# Designing an antibody against a helix-turn-helix domain protein

The target is a helix-turn-helix domain protein from Methanomassiliicoccales: MEIEEVAKALSSDTRLKILRLLAEGEASAVHVYKVYNERFSDRRERATIYRELEVLFKCNFLVKTYKEESKEIVYRLAARSINLDLIQMTACAGP

The starting antibody Fv, numbered sequentially along each chain: VH: QVQLQQSGPELVRPGVSVKISCKGSGYTLTDDIIHWVKQSHAESLEWIGVIWLDDGTKNYNQKFKDKATMTVDISSSTAYLELARLTSEDSAIYYCARNFDFTLIMAYWGQGTLVTVSS VL: DIVMTQTPKFLLVSAGDKVTITCKASQSIDDNVTWYQQKPGQSPKLLIYYASSRAAGVPDRFTGSGYGTDFTFTISTVQAEDLAVYFCQQYYGDPLTFGGGTKVEIK

In silico complex, binder last:
Amino acid sequence: MEIEEVAKALSSDTRLKILRLLAEGEASAVHVYKVYNERFSDRRERATIYRELEVLFKCNFLVKTYKEESKEIVYRLAARSINLDLIQMTACAGP
Amino acid sequence: QVQLQQSGPELVRPGVSVKISCKGSGYTLTDDIIHWVKQSHAESLEWIGVIWLDDGTKNYNQKFKDKATMTVDISSSTAYLELARLTSEDSAIYYCARNFDFTLIMAYWGQGTLVTVSS
Amino acid sequence: DIVMTQTPKFLLVSAGDKVTITCKASQSIDDNVTWYQQKPGQSPKLLIYYASSRAAGVPDRFTGSGYGTDFTFTISTVQAEDLAVYFCQQYYGDPLTFGGGTKVEIK
């Protein structure tokens, strides 16, 4: 991952809150939307949550899995951590 | 294959309401969405709003908030657009459109429903 | 509202010509642009999403590019069946908005 992509993804308060929710386990987009609005005072519209999930997915913070039994997509964190190398100006998934 | 079938054309007098249906076939996700779009003429497309098929959550373009009502029959996965107190300015083709994959992108479009308001 | 200013409004071209259409957004919308083709009597058809990704089954002659505010759609070698109105559309924010369209005619 490029450091610039990491910085852009983490520059949003909404995306940071979504990452906190997904740290507790995988969830569908609708579940993230509902839990976000239960837990945080800065309520977000459903379309906003879906857009932010897509940004996090495109930046490789999340992976998607199709659940056939429920016919839904669930998101989970792609990694526990990200290591920044300031000499090489790179970012990579940590352990 | 995803296909969207809309209800047939409407010819109505000013002041009445109409209700347009949009029913999809093919594989669907639990949280699929339907967009509604108005085409007044060949160069004028306007987004009316979006509705989620699983629970009826919706978001309107402010321009259409007092004109349009979107609903869904969850059991049949059919979306509806109701247009109130029609005037000649409401004469248009109305499209439904469905997202592809897990995005808000309008990928699959219905055939359109012509609404003609004549006095 | 995010305004999408699409130019030109009309193109009259010969088969084999290159067609170039531009859209300018009134604010940065990253790559959140779709391009649609609407042939006479038909519904819009998605050609391009994420500014440059072709939808399934779309021929290689259709391309898109851009990031931020300036977006370009190109038909490299126009064919007779490409007679249509073309629209850009942003999905970065609500309300979703369309460009004013470009009518492409083949002489």

All complexes here are modeled, and the binding outcomes drawn from them are predictions, not measurements.

## 1. Heavy D54Y

Heavy D54, in CDR-H2, forms a salt bridge with target R46. Can tyrosine take its place?

Predicted affinity decreases sharply, and the model finds no reliable pose. Tyrosine probably fails to make up for the lost attraction to arginine, and its ring may crowd the site.

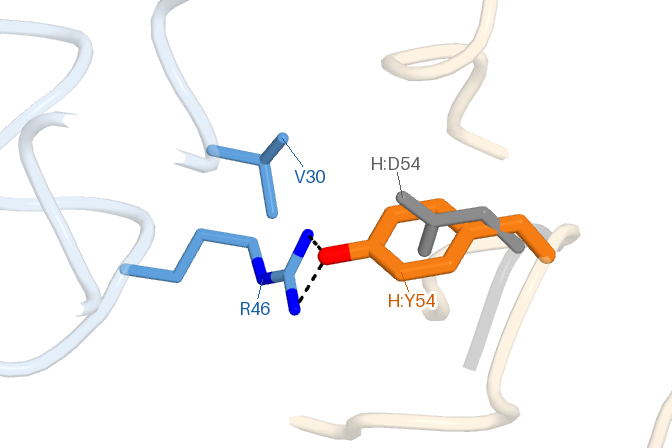
Heavy D54Y is shown near target V30 and R46, with the old side chain gray, the new one orange and target residues blue. Dashes in these pictures mark polar contacts in a single prediction; the text counts only contacts that most of the models share.

## 2. Heavy D54W

Tryptophan can stack against arginine. Could that replace the salt bridge from heavy D54 to target R46?

This design is far less likely to bind, by the model, and its placement is again uncertain. Both aromatics remove charge and add bulk, so either change could be responsible.

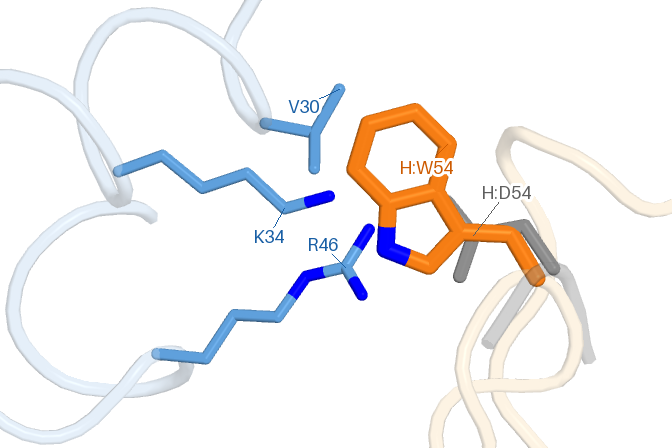
Heavy D54W, laid onto the earlier design's pose, appears with target V30, K34 and R46.

## 3. Heavy N59D and light Y50F

Heavy N59, in CDR-H2, hydrogen-bonds to target E45. Light Y50, in CDR-L2, hydrogen-bonds to target E54 and rests against K58. What happens when one gains a charge and the other loses its hydroxyl?

The pair is predicted to weaken binding. Heavy D59 puts a negative charge beside target E45, although light D94 no longer sits near that glutamate. Light F50 touches target E54 and K58 without the hydrogen bond. Repulsion and the missing bond are both plausible costs that this design cannot separate.

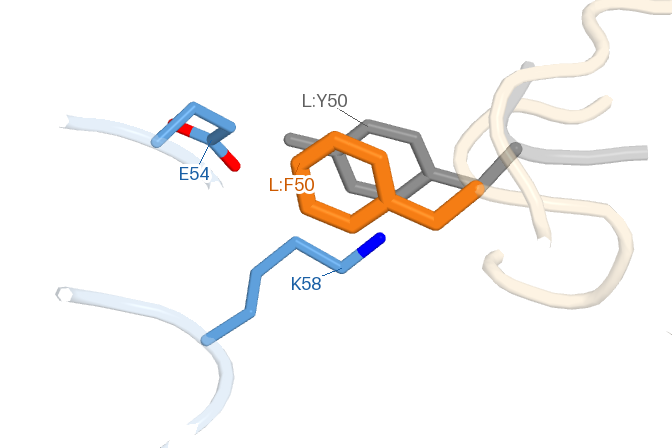
Light Y50F is shown with target E54 and K58.

## 4. Heavy Y27P

Heavy Y27, in CDR-H1, makes no consistent contact with the target. Does a rigid proline here matter?

Predicted affinity stays about the same. Proline makes no lasting contact either, and the loop appears to tolerate it. The starting sequence remains the best design so far.

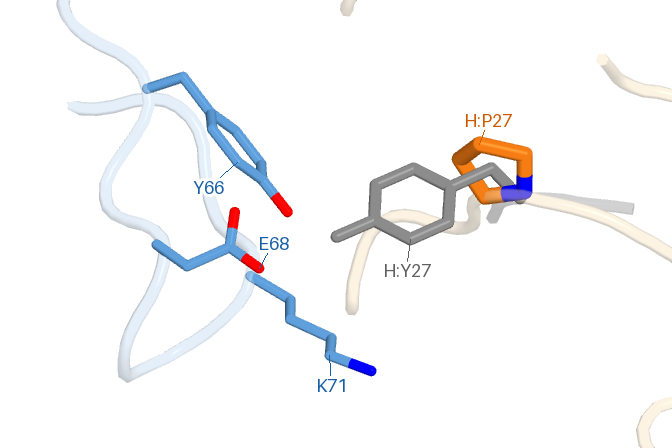
Heavy Y27P is shown with target Y66, E68 and K71.

## 5. Heavy T57S

Heavy T57, in CDR-H2, lies against target R46. What does removing its methyl group do?

The model shows little change in binding. Serine hydrogen-bonds to target R46, perhaps trading packing for a polar contact of similar worth. Threonine stays.

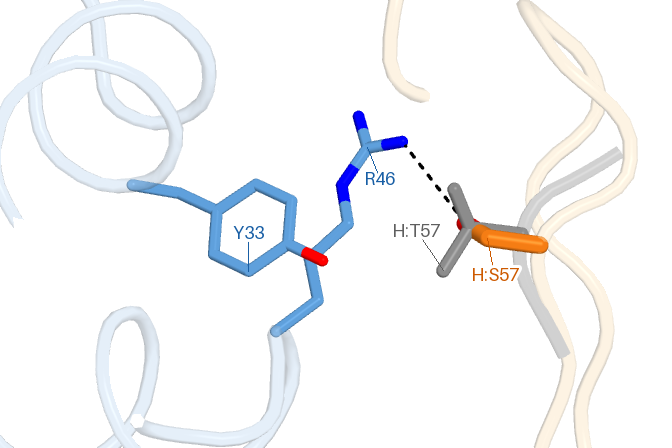
Heavy T57S is shown with target Y33 and R46.

## 6. Heavy T28M and light G93S

Heavy T28, in CDR-H1, only grazes target K71, and light G93, in CDR-L3, only grazes target R51. Can substitutions at such marginal contacts make a difference?

Together they are predicted to strengthen binding, and both are carried forward. The new residues touch the target just as lightly, so the contacts do not explain the gain, and neither substitution can be credited alone.

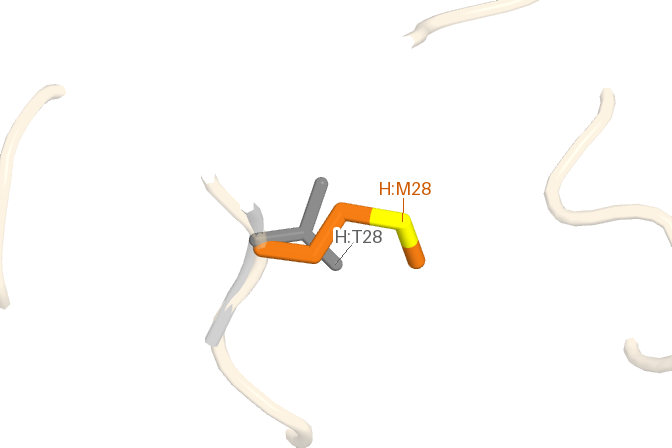
Heavy T28M is shown with no target residue close enough to draw.

## 7. Heavy L29E

Heavy L29, in CDR-H1, nestles against Y66 and I73 on the target's strands. How does glutamate fare there?

Predicted affinity decreases. Glutamate holds no stable contact, and neighboring heavy T30 loses its backbone-to-backbone hydrogen bond with target K71. A charged group probably suits this hydrophobic patch poorly and unsettles the loop.

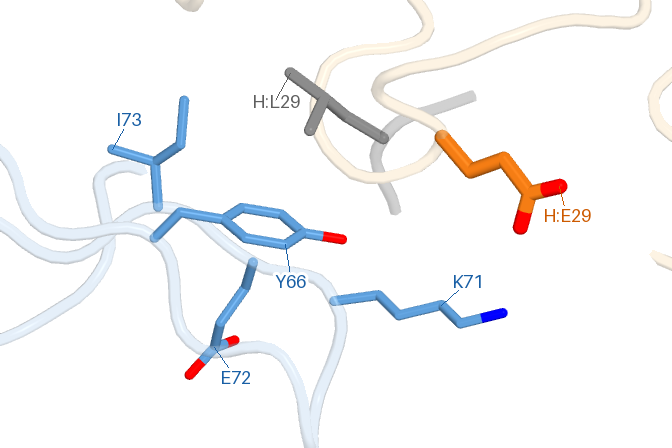
Heavy L29E is shown with target Y66, K71, E72 and I73.

## 8. Light D94S

Light D94, in CDR-L3, forms a salt bridge with target R51 but also lies near the negative target E45. Is a neutral serine a better compromise?

The substitution is predicted to weaken binding greatly. Serine makes no persistent contact. The salt bridge from light D30 to target K8 also disappears, as does the backbone hydrogen bond from light Y91 to target R51. Attraction to R51 seems to outweigh any repulsion from E45.

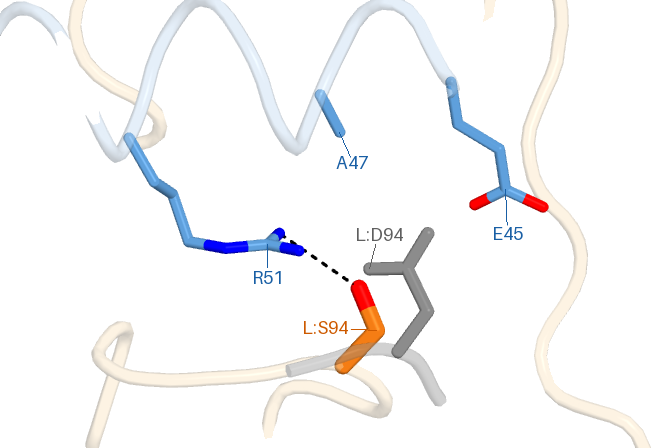
Light D94S is shown with target E45, A47 and R51.

## 9. Heavy T57W

Heavy T57 offers target R46 a small packing surface. Would tryptophan's broad ring serve better?

By the model, binding becomes much less likely, with no trustworthy pose. Since threonine and serine both work here, the position probably lacks room for so large a residue.

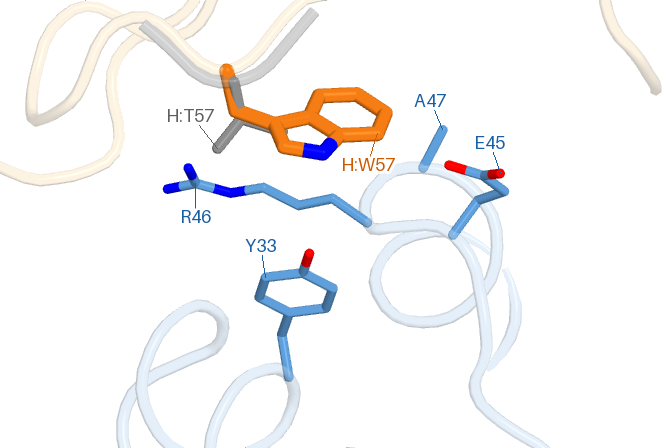
Heavy T57W is shown with target Y33, E45, R46 and A47.

## 10. Light D94A

What if alanine replaces light D94, removing both its bridge to target R51 and its charge near E45?

Predicted affinity falls steeply, and the model cannot place the antibody with confidence. Like serine, alanine has no charge to pair with the arginine, which is the likely cost.

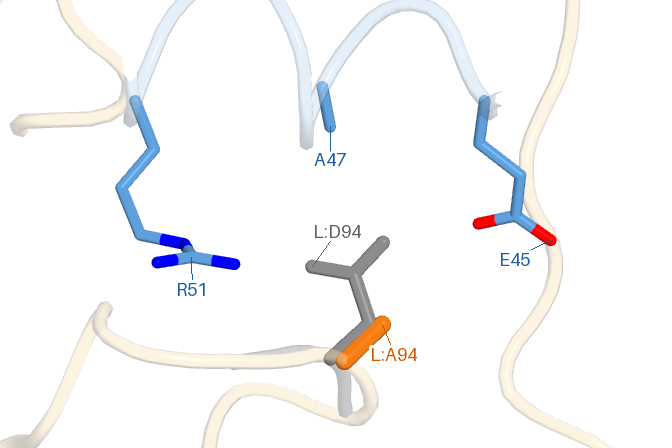
Light D94A is shown with target E45, A47 and R51.

## 11. Light Y91S

Light Y91, in CDR-L3, hydrogen-bonds to target R51 through its backbone. Does it need its ring?

With serine, predicted affinity increases, and the substitution joins the best design so far. The backbone bond survives, heavy L104 gains contact with target Y50, and light D94 is no longer close to target E45, although light Y92 loses its backbone bond to target R51. The smaller side chain may let the neighboring loops settle more favorably.

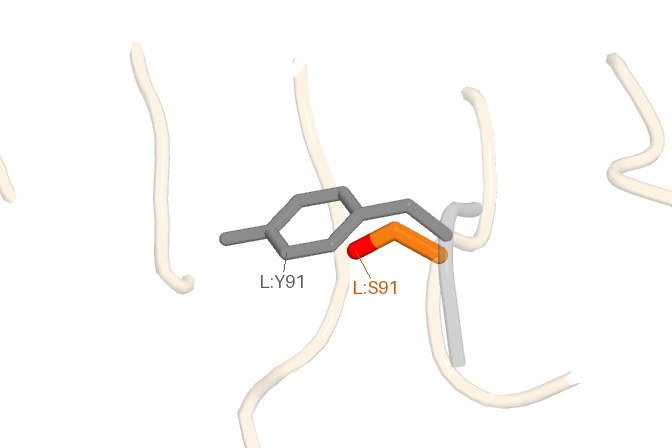
Light Y91S is shown with no target residue near enough to include.

## 12. Light D94M

Light D94 still pairs with target R51. Can methionine's long, nonpolar side chain stand in for that salt bridge?

A large loss of binding is predicted. Methionine touches target A47 instead, and several contacts shift. Heavy D101 gains a salt bridge to target K64, but hydrogen bonds from light S91 to target R51 and from heavy T30 to target K71 are lost. All three neutral replacements fare badly, which points to a need for the charge.

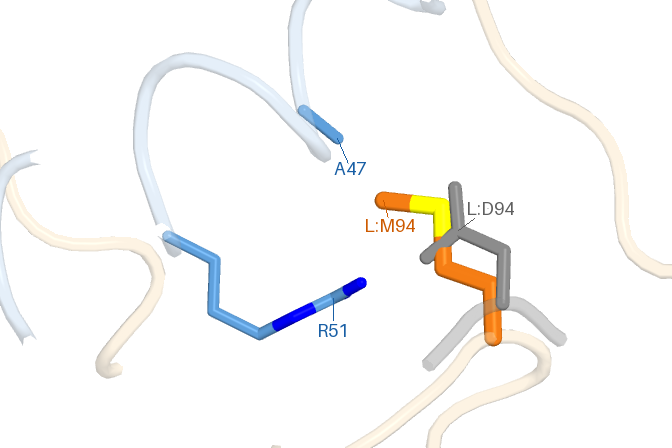
Light D94M is shown with target A47 and R51.

## 13. Heavy F102N

Heavy F102, in CDR-H3, presses against target K64 and I73. What follows when a smaller, polar asparagine replaces it?

The substitution is predicted to strengthen binding greatly and is kept. Asparagine contacts target Y50 and I73 and hydrogen-bonds to Y75. Heavy D101 now touches target I73 and makes a backbone hydrogen bond to K64, while light Y92 regains its bond to target R51. Heavy L104 loses contact with target A47 and Y50. The amide probably supplies a polar partner that phenylalanine cannot, while leaving the loop room to approach.

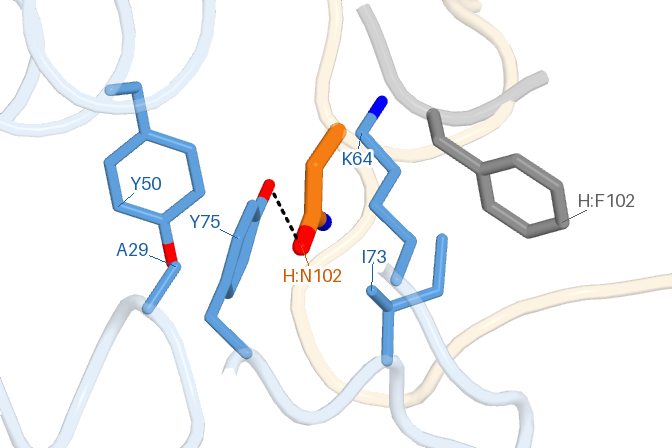
Heavy F102N is shown with target A29, Y50, K64, I73 and Y75.

## 14. Light Y50Q

Light Y50 hydrogen-bonds to target E54 and lies against both E54 and K58. Can glutamine do the same job?

Predicted binding is essentially unchanged, so tyrosine stays. Glutamine keeps the hydrogen bond and the contact with target K58, and heavy L104 touches target A47 again. The ring seems dispensable when a hydrogen-bond donor remains.

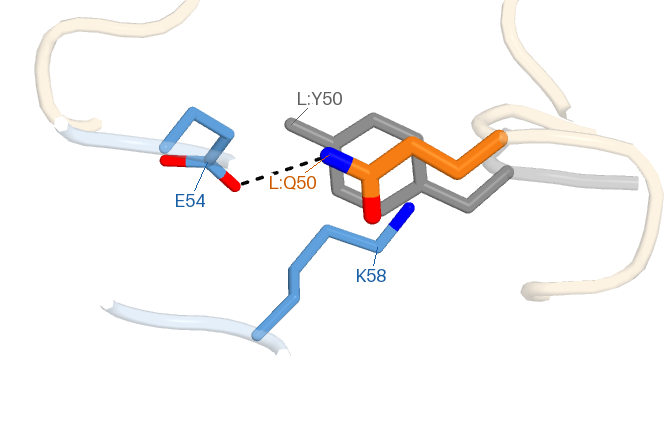
Light Y50Q is shown with target E54 and K58.

## 15. Light S93M

Light S93 only brushes target R51. Does the longer methionine add anything?

Predicted affinity holds about level, and serine is retained. Methionine also just skims the arginine, suggesting that this side chain contributes little direct contact.

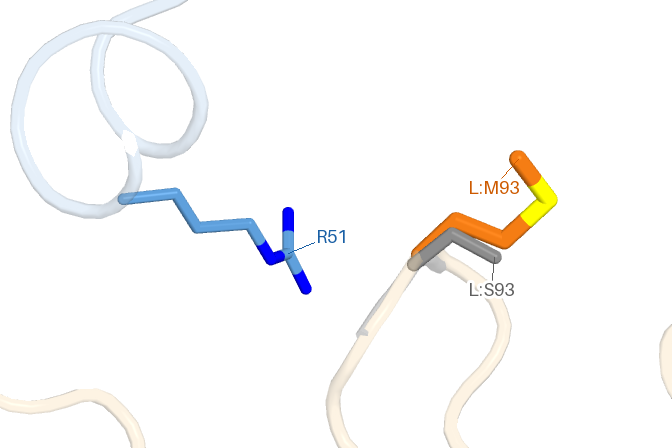
Light S93M is shown with target R51.

## What this target wants

Design 13 is the best overall, carrying heavy T28M and F102N with light Y91S and G93S. Its interface is modeled with confidence, and its predicted affinity is far above the start's.

Its sequence is: VH: QVQLQQSGPELVRPGVSVKISCKGSGYMLTDDIIHWVKQSHAESLEWIGVIWLDDGTKNYNQKFKDKATMTVDISSSTAYLELARLTSEDSAIYYCARNFDNTLIMAYWGQGTLVTVSS VL: DIVMTQTPKFLLVSAGDKVTITCKASQSIDDNVTWYQQKPGQSPKLLIYYASSRAAGVPDRFTGSGYGTDFTFTISTVQAEDLAVYFCQQSYSDPLTFGGGTKVEIK

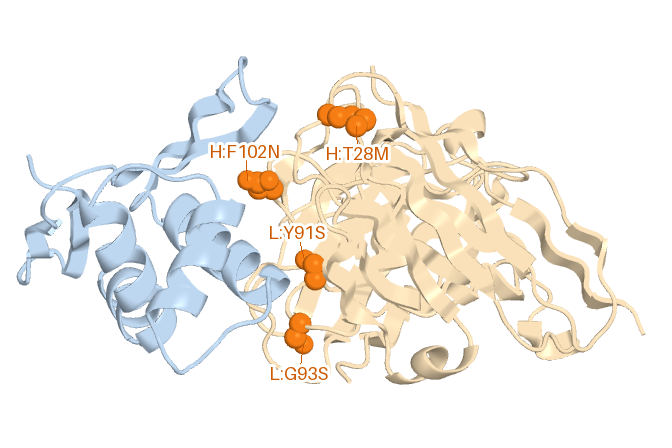
The final complex shows the target in pale blue, the antibody in pale orange and side chains that differ from the start as orange spheres.

The predictions favor acidic partners for two helical arginines: heavy D54, alongside D55, for target R46, and light D94 for target R51, which also bonds to the backbone of light S91 and Y92. Light D30 and D31 add salt bridges to target K8 and K58, though neither is varied here.

On the target's strands, the model favors hydrophobic heavy L29 against Y66 and I73, heavy T30 bonded to the K71 backbone, and a compact, polar heavy N102 reaching Y75. It also prefers small residues at heavy 57 and light 91, and accepts either hydrogen-bond donor tried at light 50.

The predictions argue against aromatics at heavy 54, neutral residues at light 94, great bulk at heavy 57 and negative charge at heavy 29. An added acid beside target E45 is also suspect, although that substitution is never tested alone.